Scientist: The target is a phage protein, possibly one domain of a larger one, and the binder is a 67-residue minibinder. The site combines a strand near the target's start with helices and loops further along. Here is the target: MKKLNINSTVQIPATKDVLTFLRSENTQFWHDYIQENKNNPDVVAFAKKRIEEYKDPEIKDGMITMQLWVAMNTFGPAMSLGVIPLFTNILINEKDLK
And this is the starting binder: SRVTIRNAEDAPDNGPPGTLVLRKNSASLYLPNGEVIVAESDDDDDDPELLLAAIFRAFGRFARRRR

Colleague: The target strand Lys2 to Asn5 lies beside helical residues such as Leu68, Met72 and Asn73, with Met79, Phe87 and Ile90 in nearby loops. In the starting model, the binder's second strand pairs with the target strand through backbone hydrogen bonds, and its helix covers the greasy helical and loop surface. Every effect on binding discussed here comes from a computed interface score, not an experiment, and the structures are modelled too.

Scientist: The first step makes two substitutions: Leu29 to Met, in the third strand, and Phe56 to Met, in the helix. What happens?

Colleague: The pair is predicted to bind worse, so the working design stays as it was. Leu29 had packed on the target's Ile6, and Phe56 on Leu68, Ala71, Met72, Met79, Phe87 and Ile90. The variant has no reliably modelled pose, so its new contacts can't be read. Probably methionine fills the space of an aromatic ring poorly, though the step doesn't separate the two changes.

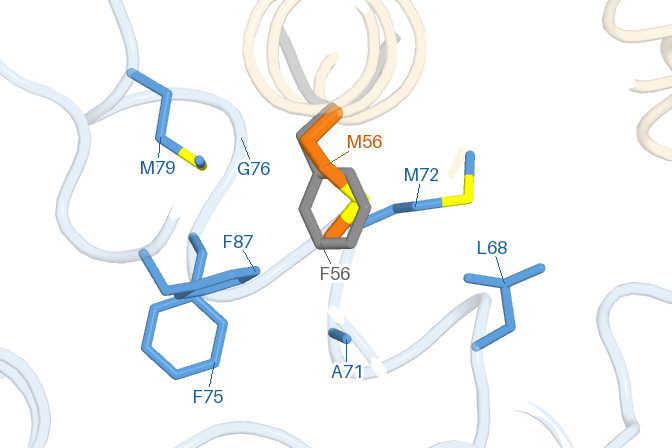
Phe56 to Met, with the old side chain in gray, the new one in orange and target residues including Leu68, Met72 and Phe87 in blue. These views use one predicted model apiece and draw its polar contacts as dashes; only those that persist from model to model count as bonds in the text.

Scientist: Next come Leu20 to Val and Arg23 to Trp, both in the second strand.

Colleague: Predicted affinity decreases, and neither change is kept. Leu20 pairs with the target's Leu4 through the backbone and rests its side chain on Leu68; Arg23 lies against Met1. With the substitutions, the model can't settle on a binding arrangement. Valine's shorter side chain may reach Leu68 less well, but the tryptophan could equally be at fault.

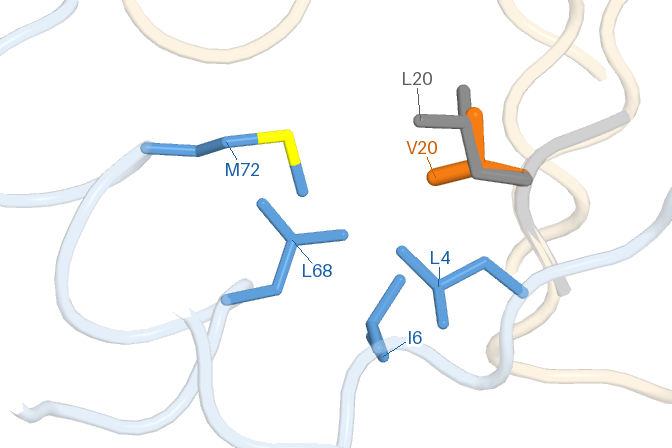
Leu20 to Val, shown with target residues Leu4, Ile6, Leu68 and Met72.

Scientist: What about Leu52 to Arg together with Arg65 to Pro, both in the helix?

Colleague: This step is computed to be unfavorable, so it is dropped. Leu52 had packed on the target's Thr88 and Asn89, while Arg65 had no lasting contact. The variant's placement is too uncertain to interpret. A charged side chain probably suits leucine's packed position badly, though a proline in the helix may also do harm.

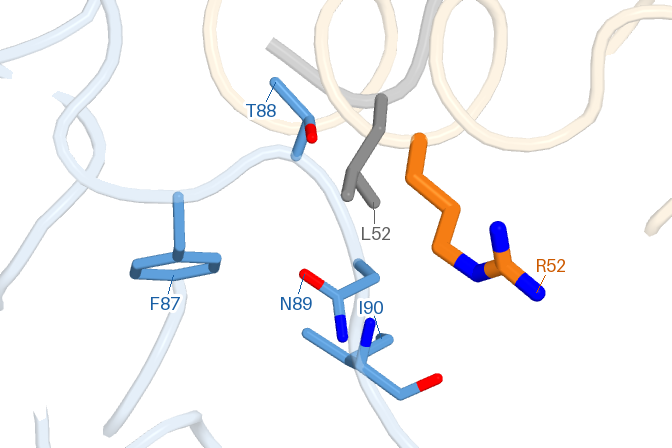
Leu52 to Arg, shown with target residues Phe87, Thr88, Asn89 and Ile90.

Scientist: The next step also stays in the helix: Ala53 to Pro, near its beginning, and Gly60 to Ala, further along.

Colleague: Predicted binding is stronger, and both substitutions enter the working design. Pro53 keeps alanine's contacts with the target's Met79 and Pro85. Position 60, which had only grazed Met72 and Asn73, now packs on Gly76 and Pro77. Elsewhere, Leu29 gains Met72 and Leu52 gains Phe87, while Arg57 loses Ser80. The small added methyl at 60 plausibly helps, but the proline's share is unknown.

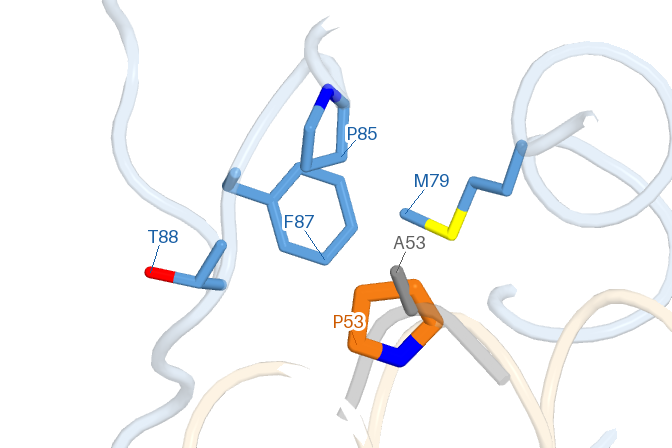
Ala53 to Pro, shown with target residues Met79, Pro85, Phe87 and Thr88.

Scientist: Now Gly15 to Ala, in the loop before the second strand, and Ala63 to Met, late in the helix.

Colleague: The pair is predicted to bind much better, and the working design takes on both. Position 63 goes from brushing the target's Asn73 to packing on it, while Ala15 makes only slight contact with Lys3, where glycine had none. Methionine's longer side chain is a likely contributor, though the two effects aren't separated.

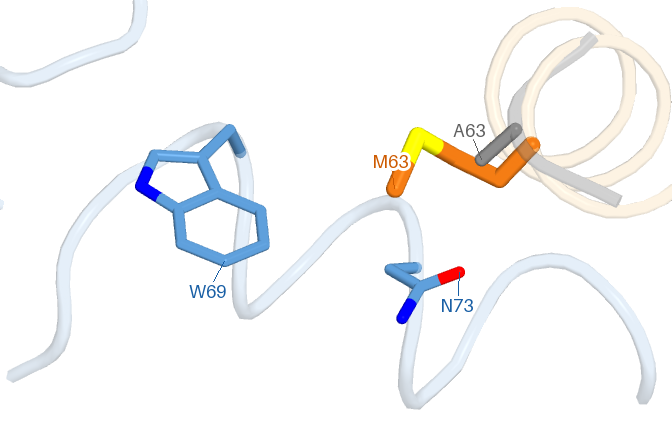
Ala63 to Met, shown with target residues Trp69 and Asn73.

Scientist: Does the end of the helix accept Met63 to Gln and Arg64 to Ser?

Colleague: Predicted binding is weaker, so Met63 and Arg64 remain. Gln63 still packs on the target's Asn73, but Ser64 loses the hydrogen bond that Arg64 made to that residue. Arg57 gains a hydrogen bond to the backbone of Met79 and packing on Leu81, without rescuing the result. Serine is probably too short to replace arginine's reach.

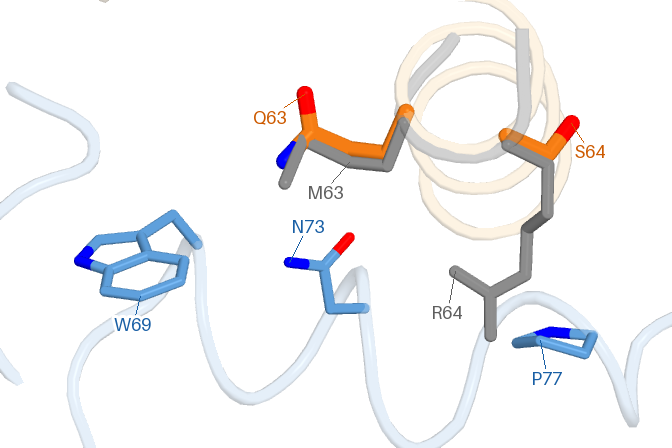
Met63 to Gln and Arg64 to Ser, shown with target residues Trp69, Asn73 and Pro77.

Scientist: Away from the interface, there are Ile5 to Val in the first strand and Ser41 to Ala in a loop.

Colleague: Predicted affinity is essentially unchanged, and the working design is kept. Neither position has a steady target contact before or after. Around them, Pro53 gains the target's Thr88, Glu49 loses it, and Leu52 loses both Thr88 and Phe87. Two small changes away from the target would be expected to matter little.

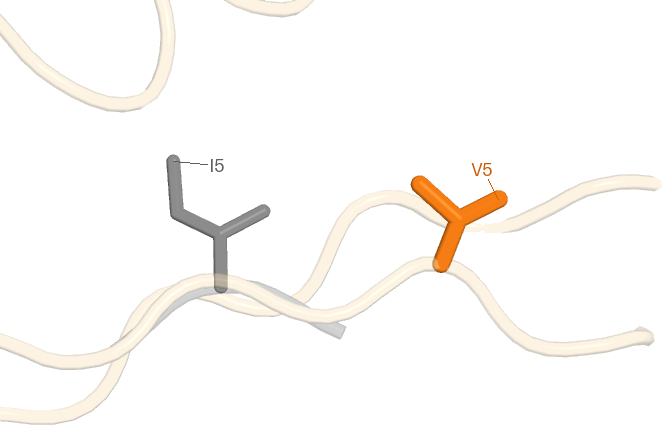
Ile5 to Val, with the old binder laid onto the new pose and no target residue close enough to be drawn.

Scientist: How do Leu29 to Met and Leu52 to Ile do as a pair?

Colleague: They are computed to be about neutral, so neither is adopted. Met29 keeps the target's Met72 and adds Ile6. Ile52 keeps Ile90 but gives up Phe87, Thr88 and Asn89. Pro53 gains Thr88, while Phe59 and Met63 lose Asn73. Both new side chains are still nonpolar, which may be why the design tolerates them.

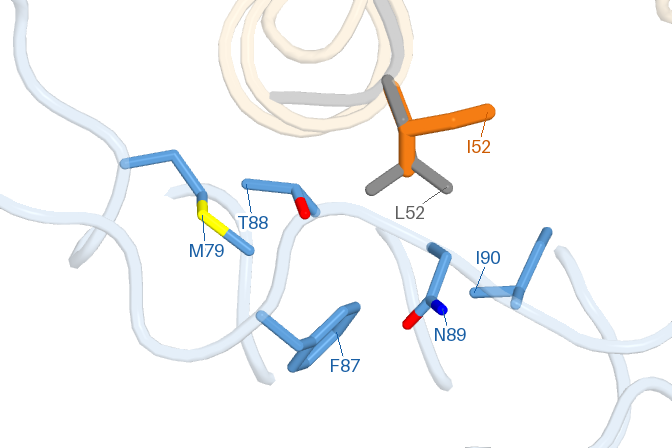
Leu52 to Ile, shown with target residues Met79, Phe87, Thr88, Asn89 and Ile90.

Scientist: Then Leu20 to Pro, in the pairing strand, with Ile55 to Leu in the helix.

Colleague: Predicted binding is much weaker, and the working design doesn't change. Leu20 had its backbone hydrogen bond with the target's Leu4 and its packing on Leu68; Ile55 only skimmed Met72. No trustworthy pose emerges for the variant. Proline generally disrupts strand pairing, making it the likelier cause, though not a proven one.

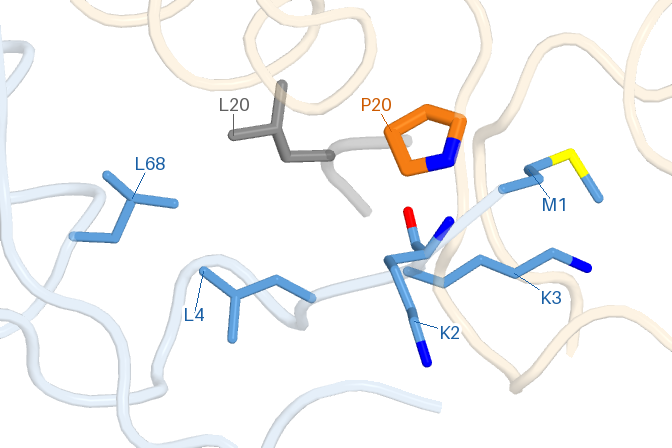
Leu20 to Pro, with the variant laid onto the earlier design's pose and target residues Met1, Lys2, Lys3, Leu4 and Leu68 drawn.

Scientist: Back in the helix, what do Leu52 to Arg and Phe56 to Tyr do?

Colleague: Together they are predicted to bind much worse, and both are rejected. Leu52 had packed on the target's Phe87, Thr88, Asn89 and Ile90; Phe56 had covered Leu68, Ala71, Met72, Phe75, Met79 and Phe87. The variant can't be placed with confidence. Adding a charge and a hydroxyl to such a greasy area is probably costly, but the shares can't be divided.

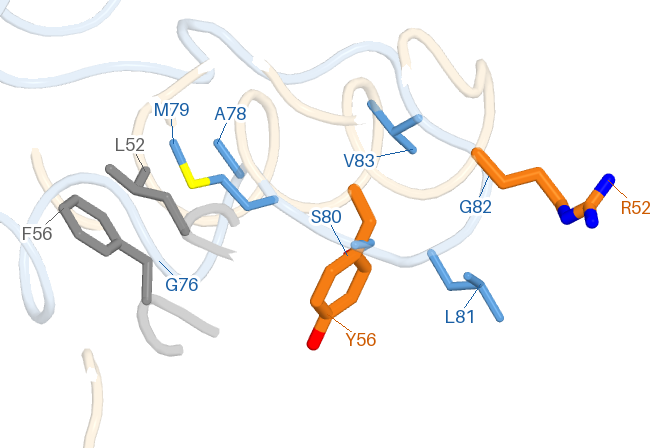
Phe56 to Tyr and Leu52 to Arg, with the variant laid onto the earlier design's pose and target residues including Met79, Ser80 and Leu81 drawn.

Scientist: The next pair is Thr19 to Met, in the second strand, and Phe59 to His, in the helix.

Colleague: It is computed to be highly unfavorable, so the working design stands. Met19 keeps the target's Lys3 and adds Leu4 and Asn5. His59 keeps Met72 but loses Ile6, Trp69 and Asn73. Asn14's backbone hydrogen bond to Lys3 also disappears. Histidine is smaller and more polar than phenylalanine, which may explain the loss, though Met19 can't be cleared.

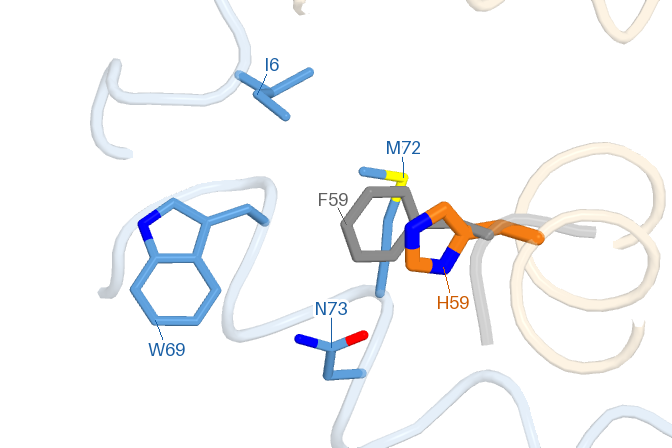
Phe59 to His, shown with target residues Ile6, Trp69, Met72 and Asn73.

Scientist: And a gentler change there, Phe59 to Tyr, alongside Val21 to Ile in the second strand?

Colleague: Predicted affinity decreases, and neither substitution is carried forward. Ile21 keeps valine's contacts with the target's Met1 and Lys3. Tyr59 retains Met72 and Asn73 but loses Ile6 and Trp69. Asn14's backbone bond to Lys3 and Met63's packing on Asn73 go too. Tyrosine's added polarity may fit this surface less well.

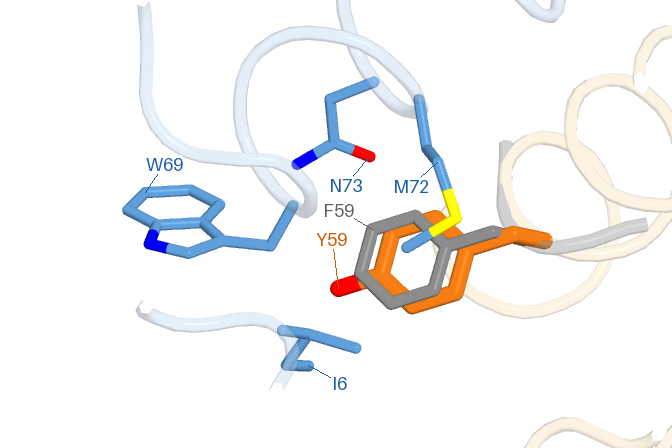
Phe59 to Tyr, shown with target residues Ile6, Trp69, Met72 and Asn73.

Scientist: Position 20 comes up again, as Leu20 to His, with Ile55 to Val.

Colleague: The step is predicted to weaken binding greatly, so leucine and isoleucine stay. The contacts at stake are the same: Leu20 with the target's Leu4 and Leu68, and Ile55 lightly with Met72. Again the variant's pose is unreliable. A polar ring is probably a poor substitute for leucine against Leu68, with Ile55 to Val a lesser suspect.

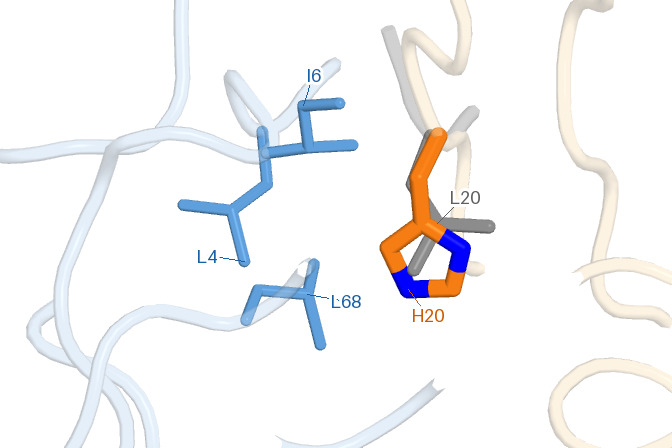
Leu20 to His, shown with target residues Leu4, Ile6 and Leu68.

Scientist: What about Leu22 to Gly in the second strand and Leu29 to Phe in the third?

Colleague: Predicted binding is far weaker, and the working design is retained. Leu22 pairs with the target's Lys2 through its backbone, and Leu29 packs on Met72. Neither contact can be traced in the variant, whose pose is unclear. Glycine's flexibility may loosen the pairing strand, but the bulkier Phe29 could also contribute.

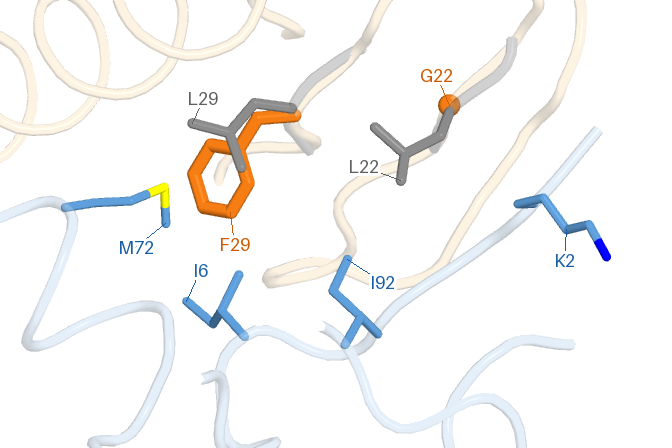
Leu22 to Gly and Leu29 to Phe, shown with target residues Lys2, Ile6, Met72 and Ile92.

Scientist: Next are Pro12 to Ala, in a loop, and Ala27 to Leu, in the third strand.

Colleague: The pair is predicted to bind better, and both changes join the working design. Neither residue steadily touches the target, before or after. Ala15 now packs on the target's Lys3 and Pro53 on Thr88, but Asn14's backbone bond to Lys3, Val21's contact with Lys3 and Leu52's with Phe87 are lost. These contacts don't explain the gain.

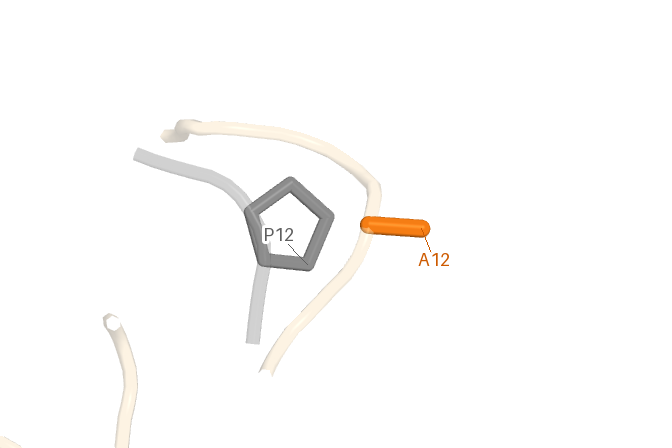
Pro12 to Ala, with no target residue close enough to be drawn.

Scientist: Ile5 to Val returns, now with Val38 to Ile in the fourth strand.

Colleague: Predicted affinity drops sharply, so both are left out. Neither position has a steady target contact. Asp13 loses the target's Met1, Ala15 loses Lys3, and Leu20 moves from Leu68 to Met72, while Leu29 gains Ile6 and Leu52 gains Phe87. Those shifts don't clearly account for so large a drop. Ile5 to Val was neutral in its earlier pairing, which puts some suspicion on Val38 to Ile.

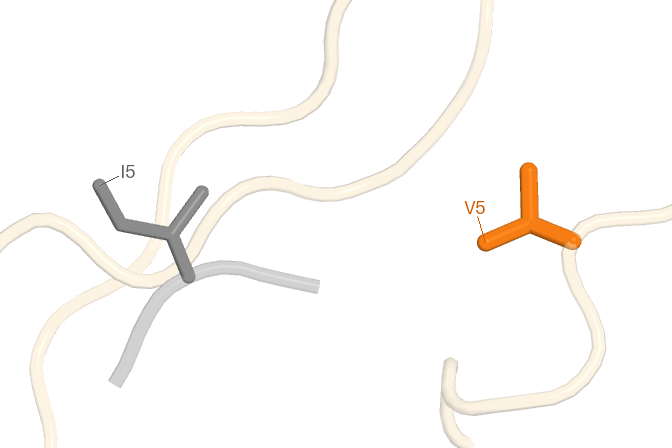
Ile5 to Val, with the old binder laid onto the new pose and no target residue close enough to be drawn.

Scientist: And Ser41 to Ala with Phe62 to Tyr, in the helix?

Colleague: This is computed to make almost no difference, and the working design remains as it is. Neither residue has a lasting target contact in either version. Met63 gains the target's Trp69, with no clear benefit. Both positions probably lie too far from the target to matter much.

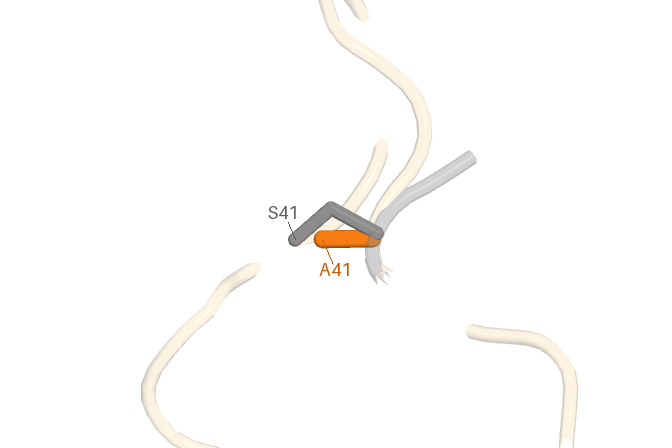
Ser41 to Ala, with no target residue close enough to be drawn.

Scientist: So which design comes out on top?

Colleague: The one carrying Pro12 to Ala, Gly15 to Ala, Ala27 to Leu, Ala53 to Pro, Gly60 to Ala and Ala63 to Met. It is predicted to bind far better than the start, with a confidently modelled interface. Its sequence is: SRVTIRNAEDAADNAPPGTLVLRKNSLSLYLPNGEVIVAESDDDDDDPELLLPAIFRAFARFMRRRR

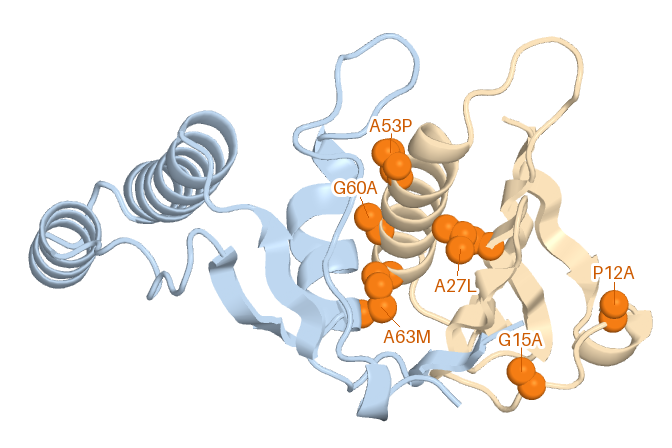
The whole final complex, with the target in pale blue, the binder in pale orange and the side chains that differ from the start as orange spheres.

Scientist: What does this target want from a binder, then?

Colleague: The predictions favor a strand that pairs with the target's Lys2 to Ile6, through binder positions 18, 20 and 22. Leucine is favored at 20, where valine, proline and histidine all came in losing pairs.

In the helix, they favor phenylalanine at 56 and 59, facing the greasy surface around Met72. Methionine or tyrosine at 56, and histidine or tyrosine at 59, appeared only in weaker designs, always with a partner change. Position 52 seems to want a nonpolar side chain: isoleucine was tolerated, while arginine was in two losing pairs.

Near Asn73 to Pro77, alanine at 60 and methionine at 63 came with predicted gains, and keeping Arg64 looks sensible. What to avoid is charge or added polarity in the greasy core, and proline or glycine in the pairing strand. Positions without target contact still deserve care, since changes there were variously neutral, helpful or harmful. Because every step paired two substitutions, these remain leanings, not isolated effects.